# A minibinder interface on a CHRD domain-containing protein

The starting design is a 94-residue minibinder that lays its sheet and helices against a CHRD domain-containing protein from Sandaracinus amylolyticus. All structures and changes in binding described here come from a model's computed assessment of each variant, and none is measured.

Target sequence: MIGLAVVGCGDDDEDAAFTSMLSLTTVEEVPVCPAAGADAMGSGDVLIDADGTSIRVMNLFYSGLSGPATAGHIHFGDRGEAGPVILPFADVTSPIDETFTAADYPASPPEGAPADFTAFVDAVRRGETYVNIHTEACAPGEIRAQIE

Starting design: QYATVSIKKKKVKGGSIVEMSGSKKALKRALKILKSLSKEVQQKIINKAAKVLEEAEEAIMRIYKKDEDHVVVIFGFKTKDGQYEVRELTIPIN

Predicted complex (target, then binder):
């Protein structure tokens, strides 16, 4: 019989107004990558603070990819659409933990994308954005989850 | 409702236990979900966590009730040879 213990909050207290569980799968990609790993999958969290000043992607882990991850992003786009990169991850080594603020928002956002970080946060809350992981064999993306 | 916490094996007198850590809110959510399950299901989850921890020093554990009859547990961990694994389990709760 193996027991369970709880160790108190050594981590920052999560005061998130918005949270989303990510389930990254190959079939969510647009287009679906024919070379994607058969068991490719990922899981992670997205948190937005109460003031809407940061977006954090954390505990994002993945396995079974066709090869090493080459990039990861938050894209602007609805489920079933391929959309532009908005916020690139600086380090795609699993697990991914990235926090974005207004300073990270592109100075010249892609056409059709939210004009600034505040509008982008609203788009995230509305389910108009997604996270994905890219590989060499799946340059448009291998696994994807809508943030919702 | 879902919760994401870190887990690791902690040595104690007479063996080892699974130790959960995380933010106050994450731990509260995890405990709420676990307490809603029978002791048998709770122990099954703990045993599977311990099995993952035979393969890794620590893991990320995510847990949520899929429906009235199933709980889903997802583990993310780096194996001893450096590969990152994701293991998803659906456990009946009736």
């Amino acid at each position: 019989m193996i027991g369970l213990a709880v160790v108190g909050c050594g981590d920052d207290d999560e005061d998130a107004a918005f949270t989303s569980m990510l389930s990254l799968t190959t079939v969510e990609e647009v287009p679906v990558c024919p070379a994607a790993g058969a068991d490719a999958m990922g899981s992670g969290d997205v948190l937005i603070d109460a003031d809407g000043t940061s977006i954090r992607v954390m505990n994002l882990f993945y396995s079974g990819l066709s090869g090493p991850a080459t990039a990861g992003h938050i894209h602007f786009g609805d489920r079933g659409e391929a959309g532009p990169v908005i916020l690139p991850f600086a380090d795609v080594t699993s697990p991914i933990d990235e926090t974005f603020t207004a300073a990270d928002y592109p100075a010249s956002p892609p056409e059709g994308a939210p004009a600034d970080f505040t509008a982008f946060v609203d788009a995230v809350r509305r389910g108009e954005t997604y996270v994905n992981i890219h590989t060499e064999a799946c340059a448009p993306g291998e696994i994807r989850a809508q943030i919702e | 409702q879902y919760a994401t916490v870190s887990i690791k094996k902690k040595k104690v007198k007479g063996g080892s236990i699974v130790e959960m850590s995380g933010s106050k809110k994450a731990l509260k959510r995890a405990l709420k979900i676990l307490k809603s399950l029978s002791k048998e299901v709770q122990q099954k989850i703990i045993n599977k966590a311990a099995k993952v921890l035979e393969e890794a020093e620590e893991a990320i554990m995510r847990i949520y009730k899929k429906d009235e009859d199933h709980v889903v547990v997802i583990f993310g961990f780096k194996t001893k040879d450096g590969q990152y694994e994701v293991r998803e389990l659906t456990i009946p709760i009736n």

Binder strand 2 pairs with the target's N-terminal segment, V18 and M20 forming backbone hydrogen bonds to target G3, A5 and V7. The helices cover target I2, L4 and V6, while binder S23, K25 and R29 meet an acidic loop around target E14. On the sheet, binder I60, I74, Y84 and V86 surround target F61. Nearby, binder Y2, R62 and Y64 rest on target M21, and binder T4 and R62 engage target D45.

Each step alters the best design so far, called the reference, and is compared with it.

## The sheet and helix 2

Step 1 is T90E, predicted to perform on par with the reference. Neither side chain at this strand 5 position holds a target contact, so the added charge has no evident partner. The substitution is not kept.

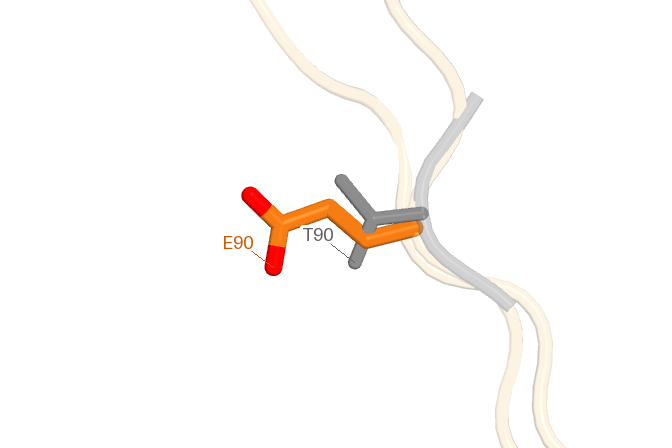
T90E, with no target residue near enough to draw; close-ups show the old side chain in gray, the new in orange and target residues in blue. Dashes in these pictures mark polar contacts in a single prediction; the text goes by what most predictions agree on, which may be fewer bonds.

Step 2, T4S, gives a far stronger predicted hit and becomes the reference. Serine on strand 1 keeps the hydrogen bond to target D45 but gives up threonine's packing against it. Binder Y2 now packs against that aspartate, and binder R62 gains a hydrogen bond to the backbone of target S43. Removing a methyl group while keeping the hydroxyl may let this polar cluster settle more closely.

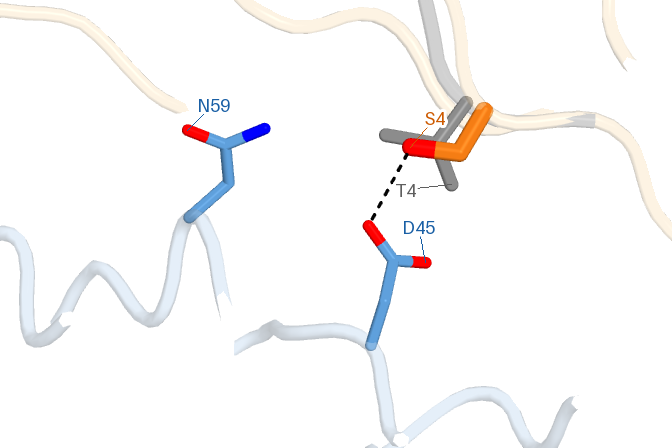
T4S with target D45 and N59.

Step 3 combines Y64D and F77K, and the binder is predicted to underperform the reference by a wide margin. Y64 on strand 3 lies against target M21, while F77 on strand 4 only grazes target F61. The variant cannot be placed reliably, so its contacts are unknown. Trading aromatic rings for charges could strip hydrophobic cover or unsettle the sheet, but neither substitution can be blamed alone. Both are dropped.

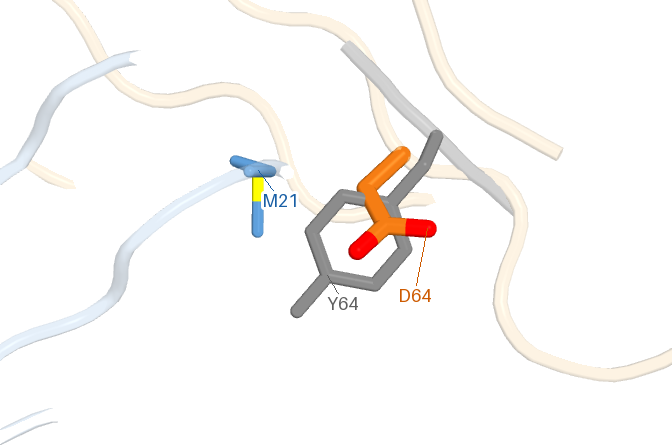
Y64D beside target M21, with the variant laid onto the earlier design's pose.

In step 4, I45V and L89I together appear in the model to leave the binder better at binding, and both carry forward. These helix 2 and strand 5 positions have no lasting target contact before or after, and binder S23 loses its packing against target D13. The contacts do not explain the gain, which belongs to the pair.

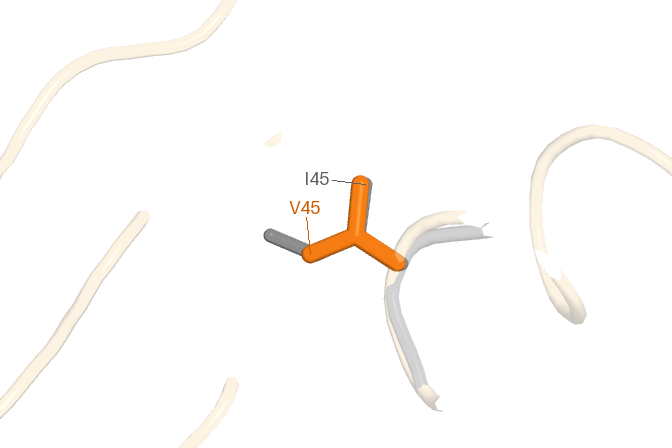
I45V, with no target residue near enough to draw.

## Helix 1, its adjoining loop and strand 5

Step 5 is K25H, expected to perform about as well as the reference. Lysine on helix 1 now only brushes target D15, whereas histidine lies against target D13 and E14 and adds a backbone hydrogen bond with D13. The extra contact brings no clear benefit, and lysine stays.

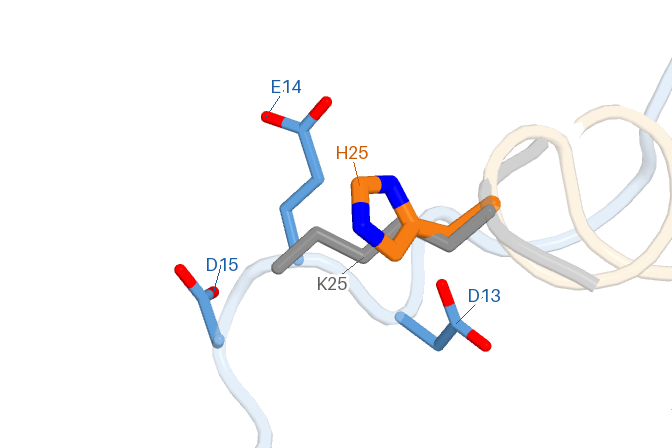
K25H with target D13, E14 and D15.

Step 6, S23K with V86H, gives a far weaker predicted hit. The loop lysine reaches target E14. On strand 5, valine sits against target M41, F61 and Y62 and makes a backbone hydrogen bond with target S63. Histidine loses that bond, spreads onto target G42 and S43 and hydrogen bonds to the latter, while binder R62 loses its bond to the S43 backbone. A larger polar ring may be competing with the arginine, though this step cannot separate the two substitutions. Neither is kept.

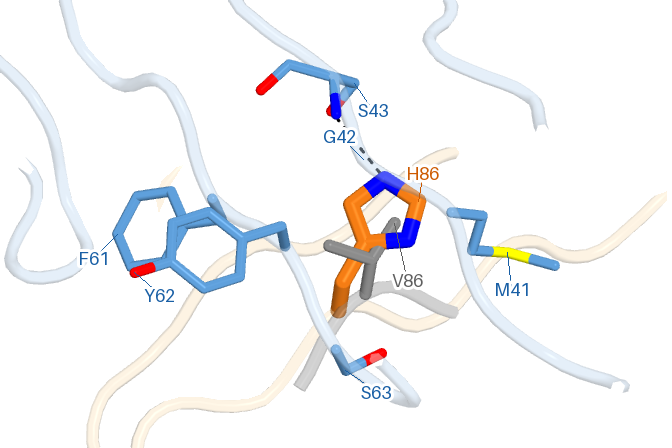
V86H with target M41, G42, S43, F61, Y62 and S63.

Step 7 tests Y84S, and the binder is predicted to outperform the reference, which it replaces. Tyrosine on strand 5 covers target F61, S94 and P95 and bonds to the S94 backbone. Serine gives up that packing and hydrogen bonds to target S94 and the backbone of target Y62, while binder K78 takes over the S94 backbone. A short hydroxyl side chain probably fits this polar rim better than a bulky ring.

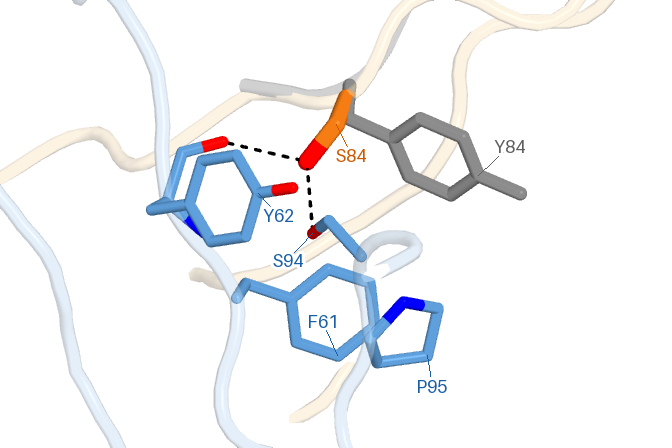
Y84S with target F61, Y62, S94 and P95.

## Along the target's N-terminal segment

In step 8, S21D appears to leave modelled binding no better or worse. Aspartate on strand 2 rests against target V7, which serine hardly reaches, but binder S23 and K25 release target D13 and E14. The added negative charge may sit poorly near that acidic loop. Serine stays.

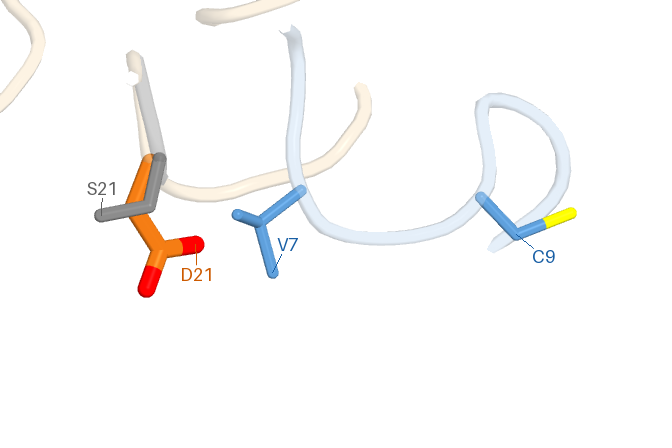
S21D with target V7 and C9.

Step 9 is I17L, predicted to perform level with the reference. Both isomers pack from strand 2 against target G3 and A5, suggesting that the branching matters little here. The reference is unchanged.

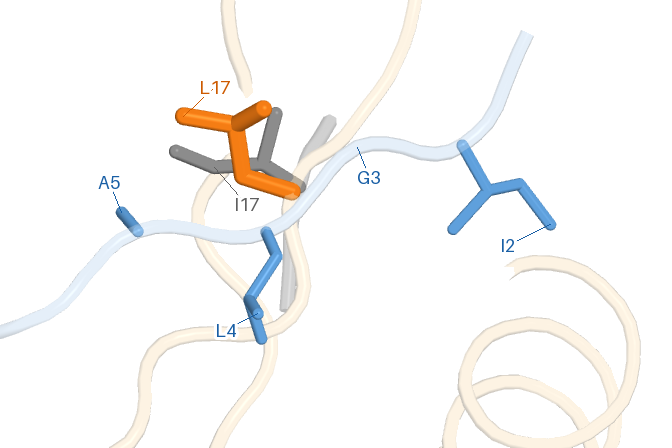
I17L with target I2, G3, L4 and A5.

Step 10, N47Q, gives a comparable predicted hit and is not kept. Asparagine on helix 2 only skims target I2, and glutamine finds no steady partner, so there seems little to lose.

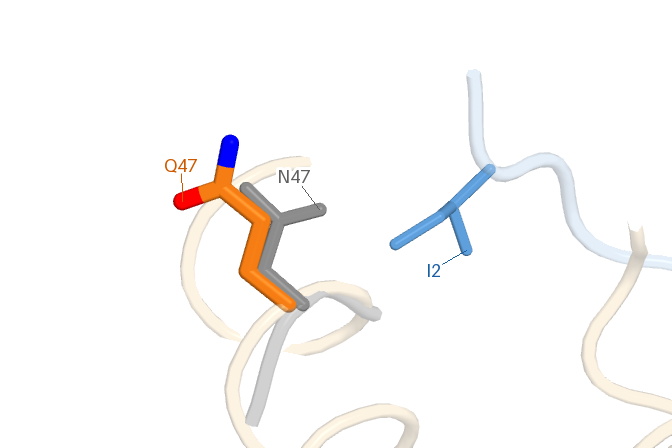
N47Q with target I2.

## Strand 4 beside target F61 and S94

Step 11 tests K78N, and the binder is computed to perform like the reference. Asparagine preserves lysine's hydrogen bond to the backbone of target S94, and also bonds to its side chain and packs against it. The positive charge thus looks dispensable, but the added contacts bring no clear gain, and lysine remains.

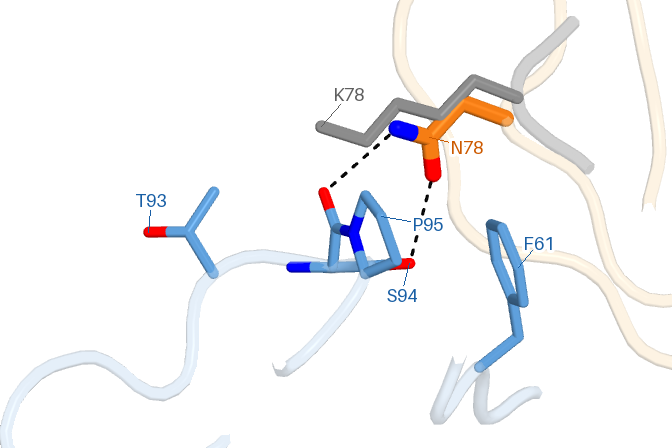
K78N with target F61, T93, S94 and P95.

In step 12, G76A appears to leave predicted binding about the same. The new methyl group meets target F61, which glycine scarcely touches. However, binder I60 leaves that ring and binder S84 loses its bond to the backbone of target Y62, so gains and losses may cancel. Glycine stays.

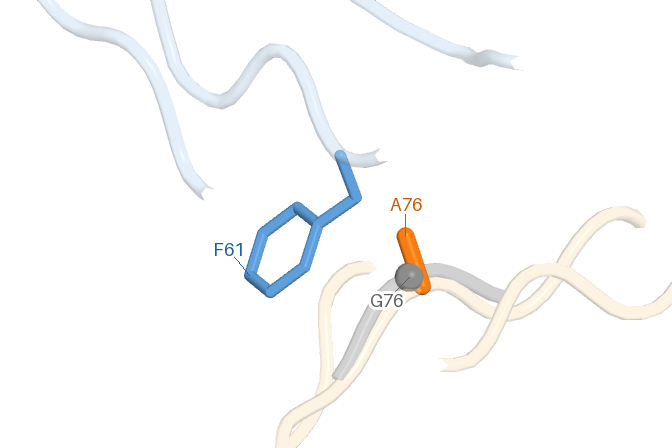
G76A with target F61.

## Helix 2 and the interface edges

Step 13 is I46Y, predicted to perform on par with the reference. Isoleucine on helix 2 contacts target I2 and L4, whereas tyrosine lies on target A5. Binder V18 loses its backbone pairing with target G3, and binder I17 shifts onto target L4. The segment seems to accommodate the ring by rearranging, and the substitution is not kept.

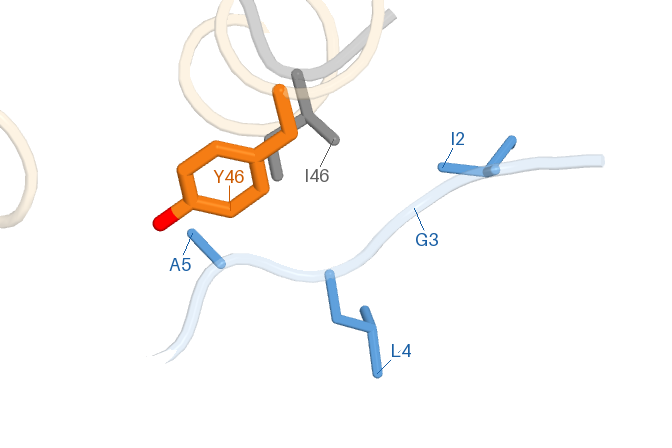
I46Y with target I2, G3, L4 and A5.

Step 14, E88Q, gives a comparable hit in the model. Glutamate on strand 5 has no stable partner, and glutamine only brushes the target's S23 and M41, so this charge appears unimportant. The reference stands.

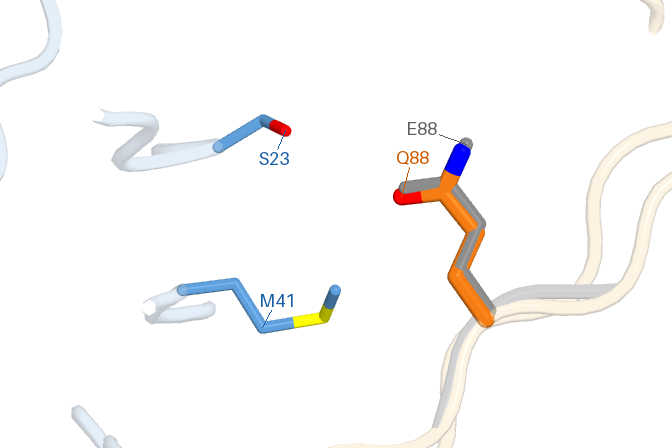
E88Q with the target's S23 and M41.

Step 15 combines S23A and K25T, and the binder is expected to perform like the reference. Alanine in the loop keeps the packing against target D13 but loses serine's hydrogen bond. Threonine on helix 1 bonds to and packs against that aspartate, replacing lysine's contact with target E14. One hydroxyl may stand in for the other. Neither substitution is kept.

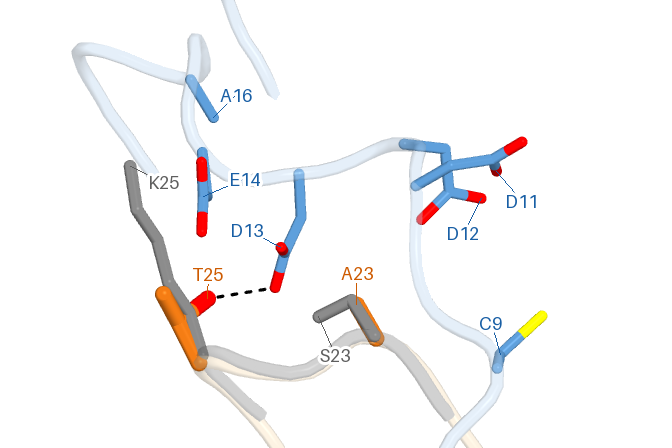
K25T and S23A with target C9, D11, D12, D13, E14 and A16.

In step 16, S23E and E85K appear to leave modelled binding no better or worse, and both are dropped. The loop glutamate loses serine's hold on target D13, perhaps through charge repulsion, and merely grazes target C9. Binder position 85 on strand 5 stays at the fringe of target F61, Y62 and S63 with either charge.

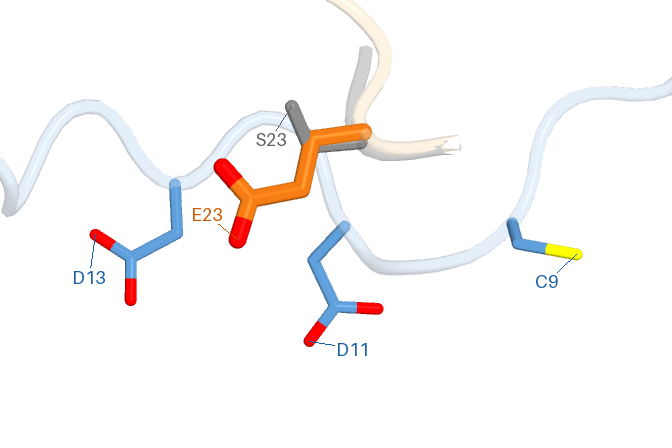
S23E with target C9, D11 and D13.

Step 17 is E85R, predicted to perform much as the reference does. Like glutamate, arginine only skims target F61 and S63, which suggests that charge matters little at this position. It is not kept.

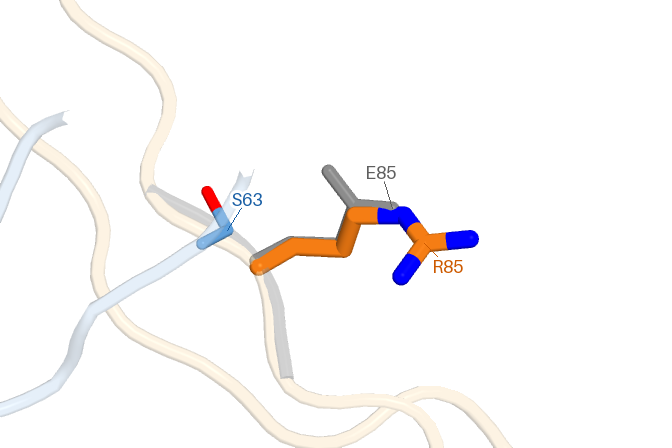
E85R with target S63.

## The whole interface

The best design is the one from step 7, carrying T4S, I45V, Y84S and L89I. It is predicted to bind far better than the starting design, and its interface is modelled with confidence.

Final design: QYASVSIKKKKVKGGSIVEMSGSKKALKRALKILKSLSKEVQQKVINKAAKVLEEAEEAIMRIYKKDEDHVVVIFGFKTKDGQSEVREITIPIN

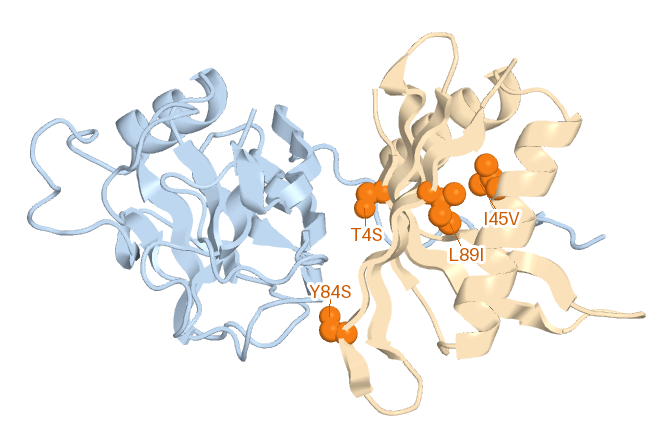
The final complex, with the target pale blue, the binder pale orange and side chains that differ from the start as orange spheres.

The predictions favor a binder that pairs with the target's N-terminal strand through the backbone of V18 and M20, with hydrophobic L27, L31, I46 and A50 covering target I2, L4 and V6. On the sheet, the favored design keeps nonpolar I60 and V86 against target F61, aromatic Y2 and Y64 on target M21, and R62 linking target S43 and D45. Most of these binder positions are never varied, so their roles are inferred from contacts.

The clearest predicted preference is for small hydroxyl side chains at binder position 4, facing target D45, and position 84, facing target Y62 and S94. Binder V45 and I89 are favored as a pair, for no evident reason.

The predictions argue against placing charges at binder positions 64 and 77 together, and against histidine at 86 combined with lysine at 23. Other substitutions at 23 are tolerated, which makes the histidine the likelier problem and a compact hydrophobic residue the safer choice at 86. Extra contacts with the target's acidic loop, and charge changes at binder positions 85, 88 and 90, offer little predicted benefit.